Mutating an antibody Fv against a GCN5 family acetyltransferase

The surface this antibody covers centres on a short loop containing a tryptophan, an arginine and two glycines. Beside it lie a hydrophobic stretch of strand and helices bearing glutamates, lysines and a phenylalanine. The target is a GCN5 family acetyltransferase from Pseudoalteromonadaceae, or possibly one domain of it.

Target sequence: MAISFNTPRLNVIEINSNTAKLEQTTLVNALPSILTPAVVEILPSYFQGIDSIAAAEKWLANMLNECRLLMLQSQQQEVVGLLFIYTENHDAHIGYLLAEQYWGRGLAFELLQGFINLASTQSHWHKLIAGVDESNTPSIKLLKKLAFEEQASKENGMLFFEFNLNQGTQ

Starting antibody: VH: QVQLQESGAGLVKPSETLSLTCGVAGGSISGKYWSWIRQPPGKGLEWIGEIYYTGFKNYNPSLKSRVTISVDTSKSQFSLKLSSVTAADTAVYYCAREDNTIDDRAAFDYWGQGTLVTVSS VL: DIQMTQSPSILSASVGDRVTITCRASQSILINLAWYQQKPGKAPTLVIYDADDLQSGVPSRFSGTESGTEFTLTISSLQPDDFATYYCQQGFSIPFTFGQGTKLEIK

Predicted starting complex, target first:
């Protein structure tokens, strides 16, 4: 089932093949301005070079085959960024990005707090998992402020943080 | 270490345009928001506006009709013009950097030393 | 515009004292609150960002807390260098706004 939620400054909606064409087009048109060199610098190569509508359409189709994708919009309907969700069993692996002009506004904290609140009402998710490069001090601080707990395991310089959702039904 | 320095005329006549430039040294102007903030003598701080290095900008609505902020990345400078000034515009004017990492700092981590601009006939 | 109201306006204290300055936002700003220190004739300097994170180089005697729309700056044991004026600032919505300031004076 598609999900959506709002925060004080963000409207967040899931994009998939069943989403209205207007919303899909809105995202596709915005992707070249979101996936700029600064935003994608440390991301895999398939995030690179998204500088045309055609490249954005192909990128979106590929991403929707791999994960659930939520579009973040401002109150003025501008596309602010994306939230990625890959569910493995009851674990939701999450990632996000924001267009670079929206950095330094407290929107990453706001987004993730809103998503934690939504996810706590979802019975099929038991925990959230985020992977962060060990050198990415800002993201590590953000996750700790949101009460994610650092795990002992580490893979190729990647740290993992977990947030336990509802501990199941009583 | 990033250093910011304001420059411009310290005395401006009523109805004229206040014009200041901030020079940025010891760091890149790219990838950051750059703000102007003012402080009337003995008073608190007022945010005037900001500009991103790409030219995207936001202004305080109370000043929007009179404010122009611009950036010249090749000179590592950004500027403020405030038109139609009155005595109420007398203040110390600061330029400041906002660190815009994804860790969501909406805060000014480096400030210039400030320059007093007096509006007087 | 989000109004930021600081209290007290003036605080007299001695070296070694524990002091607390309060800032209240007129609406929710989540954690988008910074604290600045300003000495006479100088520019403000950042002390706390994101409500409770210390800026690099700031002594650990400074701390911040948040509860709803109320934010505090605490100095656990005052040093001579800490006597200054303190401002809070919200970074949640345009225009960014500052509290009116709290002057921390030697008793």
């Amino acid at each position: 089932m598609a999900i959506s939620f709002n925060t004080p400054r963000l409207n967040v909606i899931e994009i998939n093949s069943n989403t209205a064409k207007l919303e899909q087009t809105t995202l596709v048109n915005a992707l070249p301005s979101i996936l700029t060199p600064a935003v994608v610098e440390i991301l895999p190569s398939y995030f690179q070079g998204i500088d045309s509508i055609a490249a954005a359409e192909k990128w979106l189709a590929n991403m929707l085959n791999e994960c659930r994708l939520l579009m973040l919009q401002s109150q003025q309907q501008e596309v602010v960024g994306l939230l990625f969700i890959y569910t493995e069993n009851h674990d939701a692996h999450i990632g996000y990005l924001l267009a670079e002009q929206y950095w330094g506004r407290g929107l990453a904290f706001e987004l993730l707090q809103g998503f934690i609140n939504l996810a706590s009402t979802q019975s099929h998710w038991h925990k959230l998992i985020a992977g962060v490069d060990e050198s990415n001090t800002p993201s590590i601080k953000l996750l700790k402020k949101l009460a994610f707990e650092e795990q002992a395991s580490k893979e190729n310089g990647m740290l993992f943080f977990e947030f336990n959702l509802n501990q199941g039904t009583q | 270490q990033v250093q910011l320095q304001e420059s411009g005329a310290g005395l401006v006549k009523p109805s004229e345009t206040l014009s200041l430039t901030c020079g940025v040294a010891g760091g890149s102007i790219s990838g950051k928001y750059w703000s102007w903030i003012r402080q009337p003598p003995g008073k608190g701080l007022e945010w005037i506006g900001e500009i991103y290095y790409t030219g995207f900008k936001n202004y305080n609505p109370s000043l929007k009709s009179r404010v122009t902020i611009s950036v010249d990345t090749s000179k590592s400078q950004f500027s403020l013009k405030l038109s139609s000034v009155t005595a109420a515009d007398t203040a110390v004017y600061y330029c400041a950097r906002e660190d815009n990492t994804i860790d969501d700092r909406a805060a000014f981590d480096y400030w210039g030393q400030g320059t007093l601009v007096t509006v007087s006939s | 515009d989000i109004q930021m109201t600081q209290s007290p306006s003036i605080l007299s204290a001695s070296v070694g004292d524990r002091v607390t300055i309060t800032c209240r936002a007129s609406q929710s700003i989540l954690i988008n609150l910074a604290w600045y220190q300003q000495k006479p004739g100088k520019a403000p300097t950042l002390v706390i960002y994101d409500a409770d994170d210390l800026q690099s180089g700031v002594p650990s005697r400074f701390s911040g807390t948040e509860s709803g729309t109320e934010f505090t700056l605490t100095i656990s044991s005052l040093q001579p260098d800490d006597f200054a004026t303190y401002y809070c600032q919200q970074g949640f919505s345009i225009p960014f706004t500052f509290g009116q300031g709290t002057k921390l004076e030697i008793k």

Heavy and light chain residues carry the prefixes H: and L:, and target residues have no prefix. Numbering runs sequentially along each chain. Every structure and every effect on binding here is a computational prediction, not a measurement. Each mutant is compared with its parent, the best design so far.

1. With D to S at position H:104 and R to A at position H:105, predicted binding rises sharply. H:D104 rests against G106 and hydrogen bonds to the backbone of L107, whereas H:S104 forms backbone-to-backbone hydrogen bonds with R105 and G106. H:A105, like the arginine before it, only grazes the target loop, and L:D53 gains contact with K141. Smaller side chains may let the two backbones pair more closely, though neither mutation can be credited alone. This mutant becomes the parent.

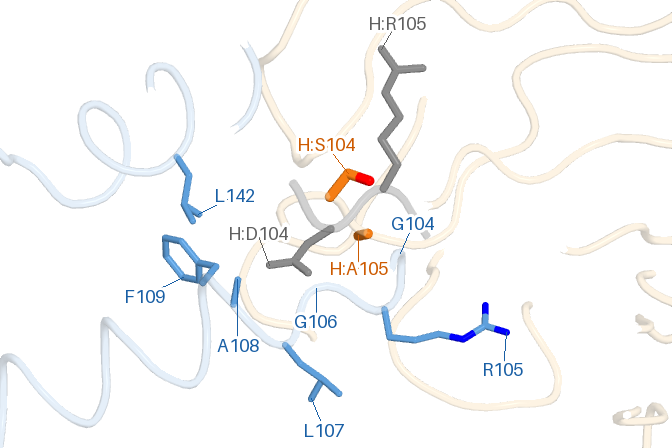
D to S at H:104 and R to A at H:105 near R105, G106 and L107, with old side chains gray, new ones orange and target residues blue. In every panel, a dashed line is a polar contact in that particular model; the text follows the consensus of the predictions, so the two can differ.

2. If the parent is changed by I to V at position L:31, it is expected to bind about as strongly. Both side chains sit against F109 and K145, so the extra carbon of isoleucine seems to add little. The parent is kept.

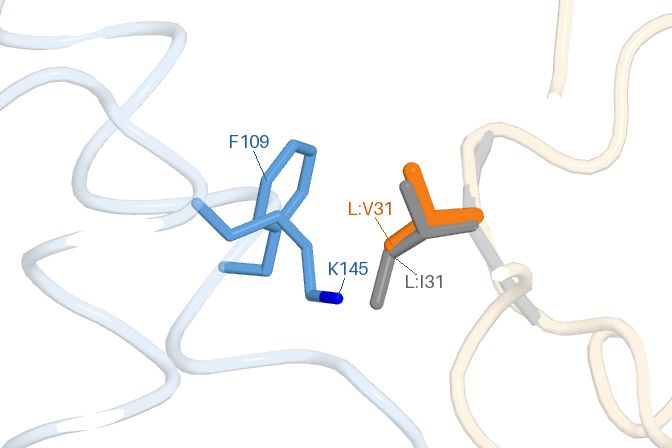
I to V at L:31, beside F109 and K145.

3. The mutation here is I to V at position H:102, and modelled binding holds. Isoleucine lies against Y96, L97, L98 and W103, while valine reaches only L98 and W103. L:D53 also loses its contact with K141. A branched hydrophobic residue covering the leucine and tryptophan appears sufficient, but the parent keeps isoleucine.

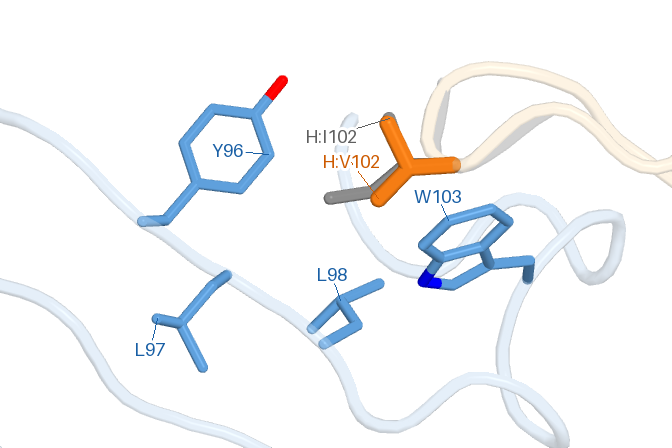
I to V at H:102, with Y96, L97, L98 and W103.

4. With A to G at position H:106 in place, the antibody is predicted to bind better. The backbone hydrogen bond to G104 persists, L:N32 gains a hydrogen bond to the backbone of R105, and L:D53 comes away from K141. Removing the methyl group may give the neighbouring antibody loops room to settle around the target loop. The glycine is carried forward.

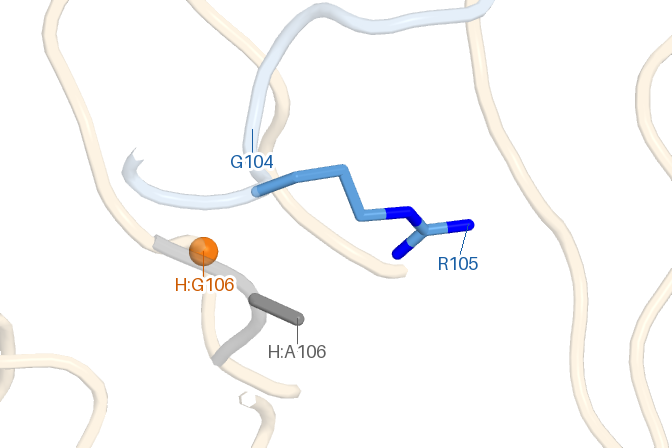
A to G at H:106, next to G104 and R105.

5. As for G to L at position H:31 with E to L at position H:98, the prediction is tighter binding. H:L31 brushes A38 and E100, where glycine has no steady contact. H:L98 gives up the salt bridge to R105 and only skims G104 and R105. Also lost are the contacts of H:Y52 with Q101 and H:N100 with W103, and the H:G106 backbone bond to G104. These contacts do not explain the gain. One possibility is that burying H:E98 costs more than it returns, since H:E50 already pairs with R105. Both mutations enter the parent.

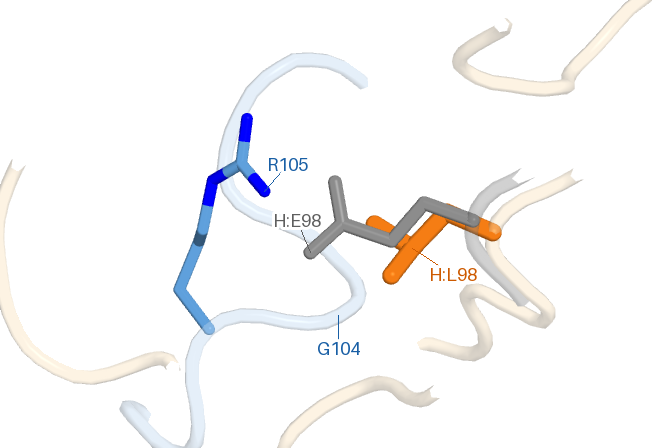
E to L at H:98, near G104 and R105.

6. Computed binding, given Y to F at position H:52, stays level. Phenylalanine loses the hydrogen bond to E100 but still lies against that residue and also meets Q101. The hydroxyl seems dispensable, perhaps because H:Y53 also bonds to E100. The parent retains tyrosine.

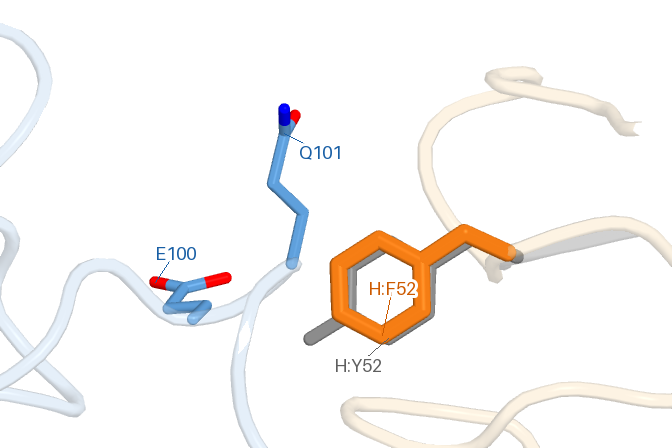
Y to F at H:52, with E100 and Q101.

7. If the parent takes L to I at position H:31 and N to Y at position L:32, it is expected to bind far less strongly. H:I31 settles against A38 and W103. L:Y32 trades the asparagine's hydrogen bond to the R105 backbone for one to the G106 backbone, and presses on G106 and F109, while L:L30 loses F109. The heavy chain gains contacts with Y96, G104 and R105, so more contacts need not mean a better design. The tyrosine may crowd its neighbours, but its effect is not isolated. Neither mutation is kept.

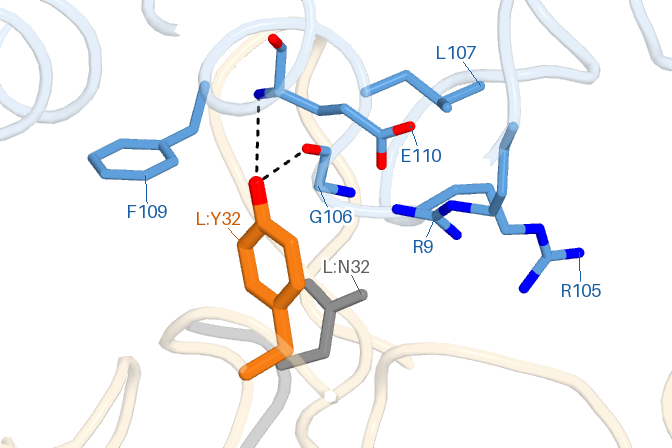
N to Y at L:32, near R105, G106 and F109.

8. Here the change is I to W at position L:31, and predicted binding worsens. Tryptophan touches F109 and K145 just as isoleucine and valine do, so the contacts alone give no reason. Since valine is tolerated, the likeliest reading is that the indole ring is too bulky for this spot. Isoleucine stays.

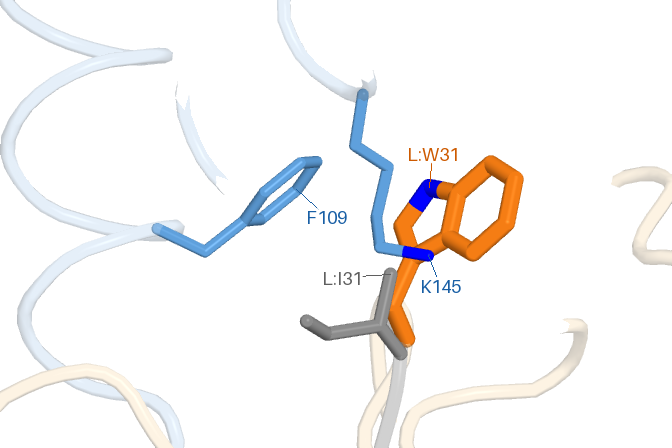
I to W at L:31, beside F109 and K145.

9. With Y to E at position H:33 and Y to D at position H:52 in place, the antibody is modelled to bind far worse. H:Y33 hydrogen bonds to the Q101 backbone and lies against R105, whereas glutamate scarcely reaches R105. H:D52 loses E100 and finds no steady partner. The antibody shifts on the target, and L:L30 leaves F109. Losing both rings and adding negative charge near E100 could each contribute. The parent stands.

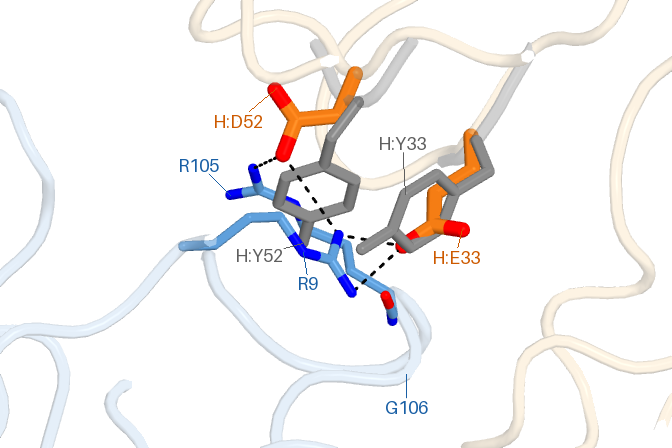
Y to E at H:33 and Y to D at H:52, with the parent laid onto the mutant's pose and R9, R105 and G106 drawn.

10. For D to F at position H:103 with A to T at position H:105, the prediction is much looser binding. H:D103 hydrogen bonds to Y96 and S139. Phenylalanine keeps the packing against P138, S139 and L142 and adds N136, but its ring cannot make those bonds. H:T105 bears on G106 more closely than alanine does, and H:G106 regains its bond to G104. Lost polar pairing, crowding of the target loop, or both may be responsible. The mutant is set aside.

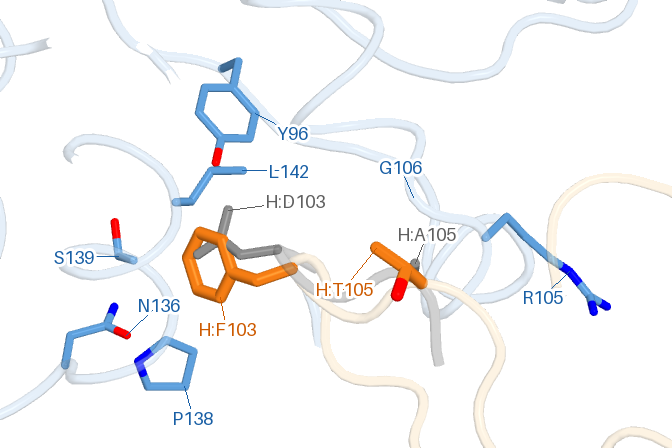
D to F at H:103 and A to T at H:105, with Y96, G106, P138, S139 and L142.

11. Given N to W at position H:100 and L to N at position L:30, computed binding drops steeply. H:W100 lies against W103 and G104, which asparagine only grazes, and H:T101 gains P138. L:N30 keeps the leucine's contact with F109 but loses E110. A polar amide may be a poor partner for F109, or tryptophan may strain the heavy chain loop. The parent is unchanged.

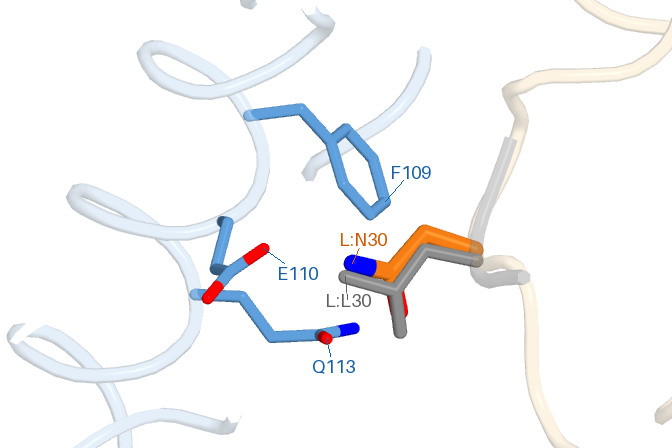
L to N at L:30, with F109, E110 and Q113.

12. If the parent receives N to Q at position H:100 and F to Q at position L:92, it is expected to bind much less strongly. Locally little changes: H:Q100 rests on W103, and L:Q92 keeps both the packing and the backbone hydrogen bond with R9. Elsewhere H:T101 gains P138 and H:G106 bonds to G104, but H:S104 loses its backbone bonds to R105 and G106. That disruption may explain the decline, as may the missing aromatic ring beside R9. Neither mutation is adopted.

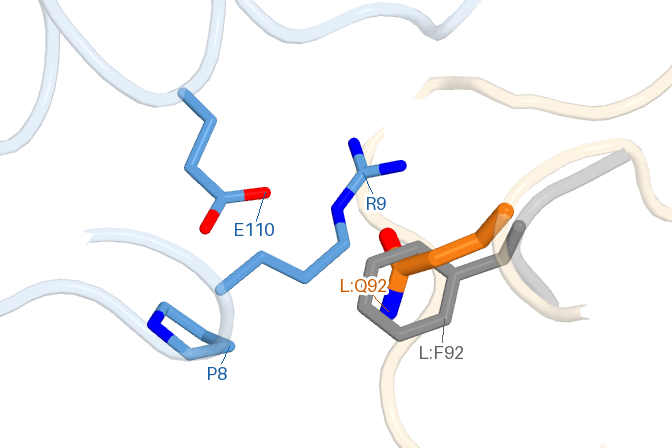
F to Q at L:92, near P8, R9 and E110.

13. The mutations here are T to Q at position H:101 and D to T at position L:53, and modelled binding holds. H:Q101 keeps the backbone bond to G104, which needs no particular side chain. L:T53 replaces a salt bridge to K145 with a hydrogen bond, perhaps affordable because L:D52 still pairs with that lysine. H:N100 gains W103, while L:L30 loses F109 and L:Y49 loses its bond to K141. The parent is kept.

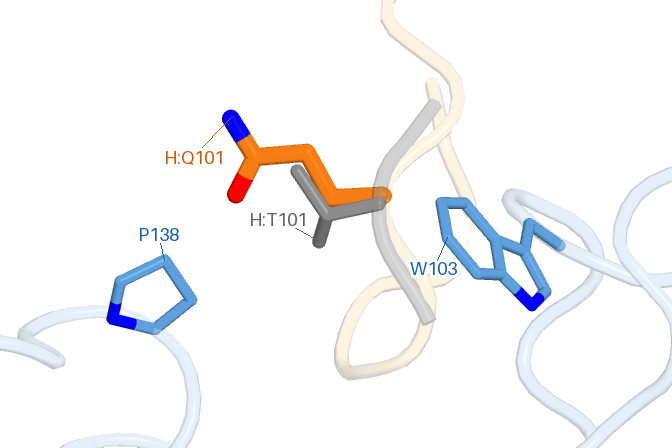
T to Q at H:101, with W103 and P138.

14. With L to V at position H:31 in place, the antibody is predicted to bind about the same. Leucine only brushes A38 and E100, whereas valine sits against A38 and W103, and H:N100 also meets W103. Isoleucine touches the same residues in mutant 7, which casts suspicion on L:Y32 there without proving it. The parent retains leucine.

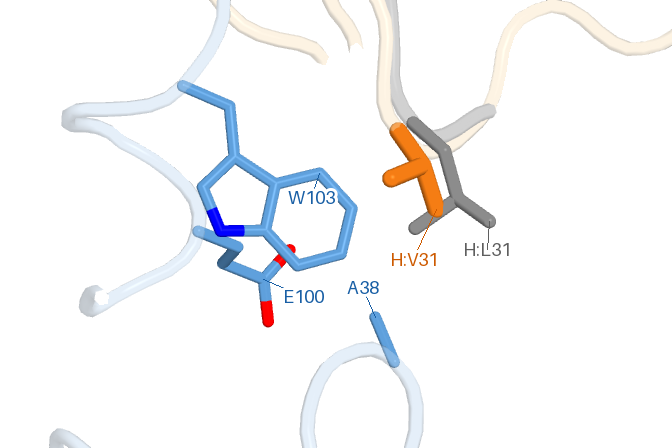
L to V at H:31, near A38, E100 and W103.

The best design is mutant 5, which is predicted to bind far better than the starting antibody and has a confidently modelled interface. It carries H:L31, H:L98, H:S104, H:A105 and H:G106, with the light chain unchanged.

Final antibody: VH: QVQLQESGAGLVKPSETLSLTCGVAGGSISLKYWSWIRQPPGKGLEWIGEIYYTGFKNYNPSLKSRVTISVDTSKSQFSLKLSSVTAADTAVYYCARLDNTIDSAGAFDYWGQGTLVTVSS VL: DIQMTQSPSILSASVGDRVTITCRASQSILINLAWYQQKPGKAPTLVIYDADDLQSGVPSRFSGTESGTEFTLTISSLQPDDFATYYCQQGFSIPFTFGQGTKLEIK

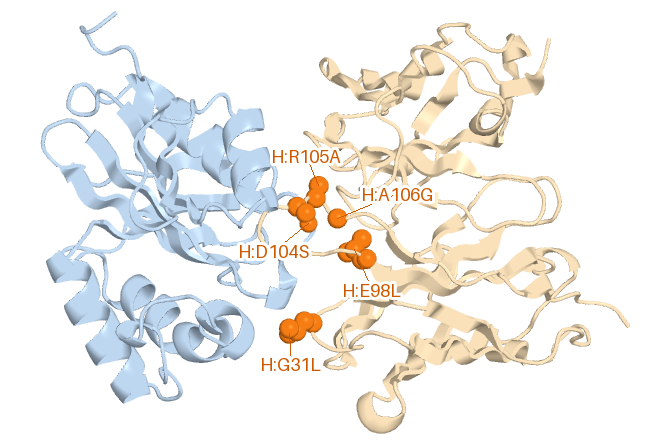
The final complex, with the target pale blue, the antibody pale orange and side chains that differ from the start shown as orange spheres.

The predictions favor a binder whose backbone pairs with the target loop from G104 to G106, through H:T101 and H:S104, with small residues at H:104 to H:106. Around R105 they favor aromatic packing from H:Y33 and L:F96, a salt bridge from H:E50 and a compact hydrogen bonding residue at L:32. A second acid at H:98 appears unnecessary.

Around that centre, the favored design offers an aromatic ring at H:52 against E100, a branched hydrophobic residue at H:102 against L98 and W103, and aspartate at H:103 for Y96 and S139. Aliphatic residues at L:30 and L:31 cover F109, light chain aspartates meet K145, and L:F92 lies against R9.

The predictions disfavor tryptophan at L:31. On the less certain evidence of paired mutations, they also argue against acids replacing H:Y33 and H:Y52, larger residues at L:32 and H:100, phenylalanine at H:103 with threonine at H:105, and polar amides at L:30 and L:92.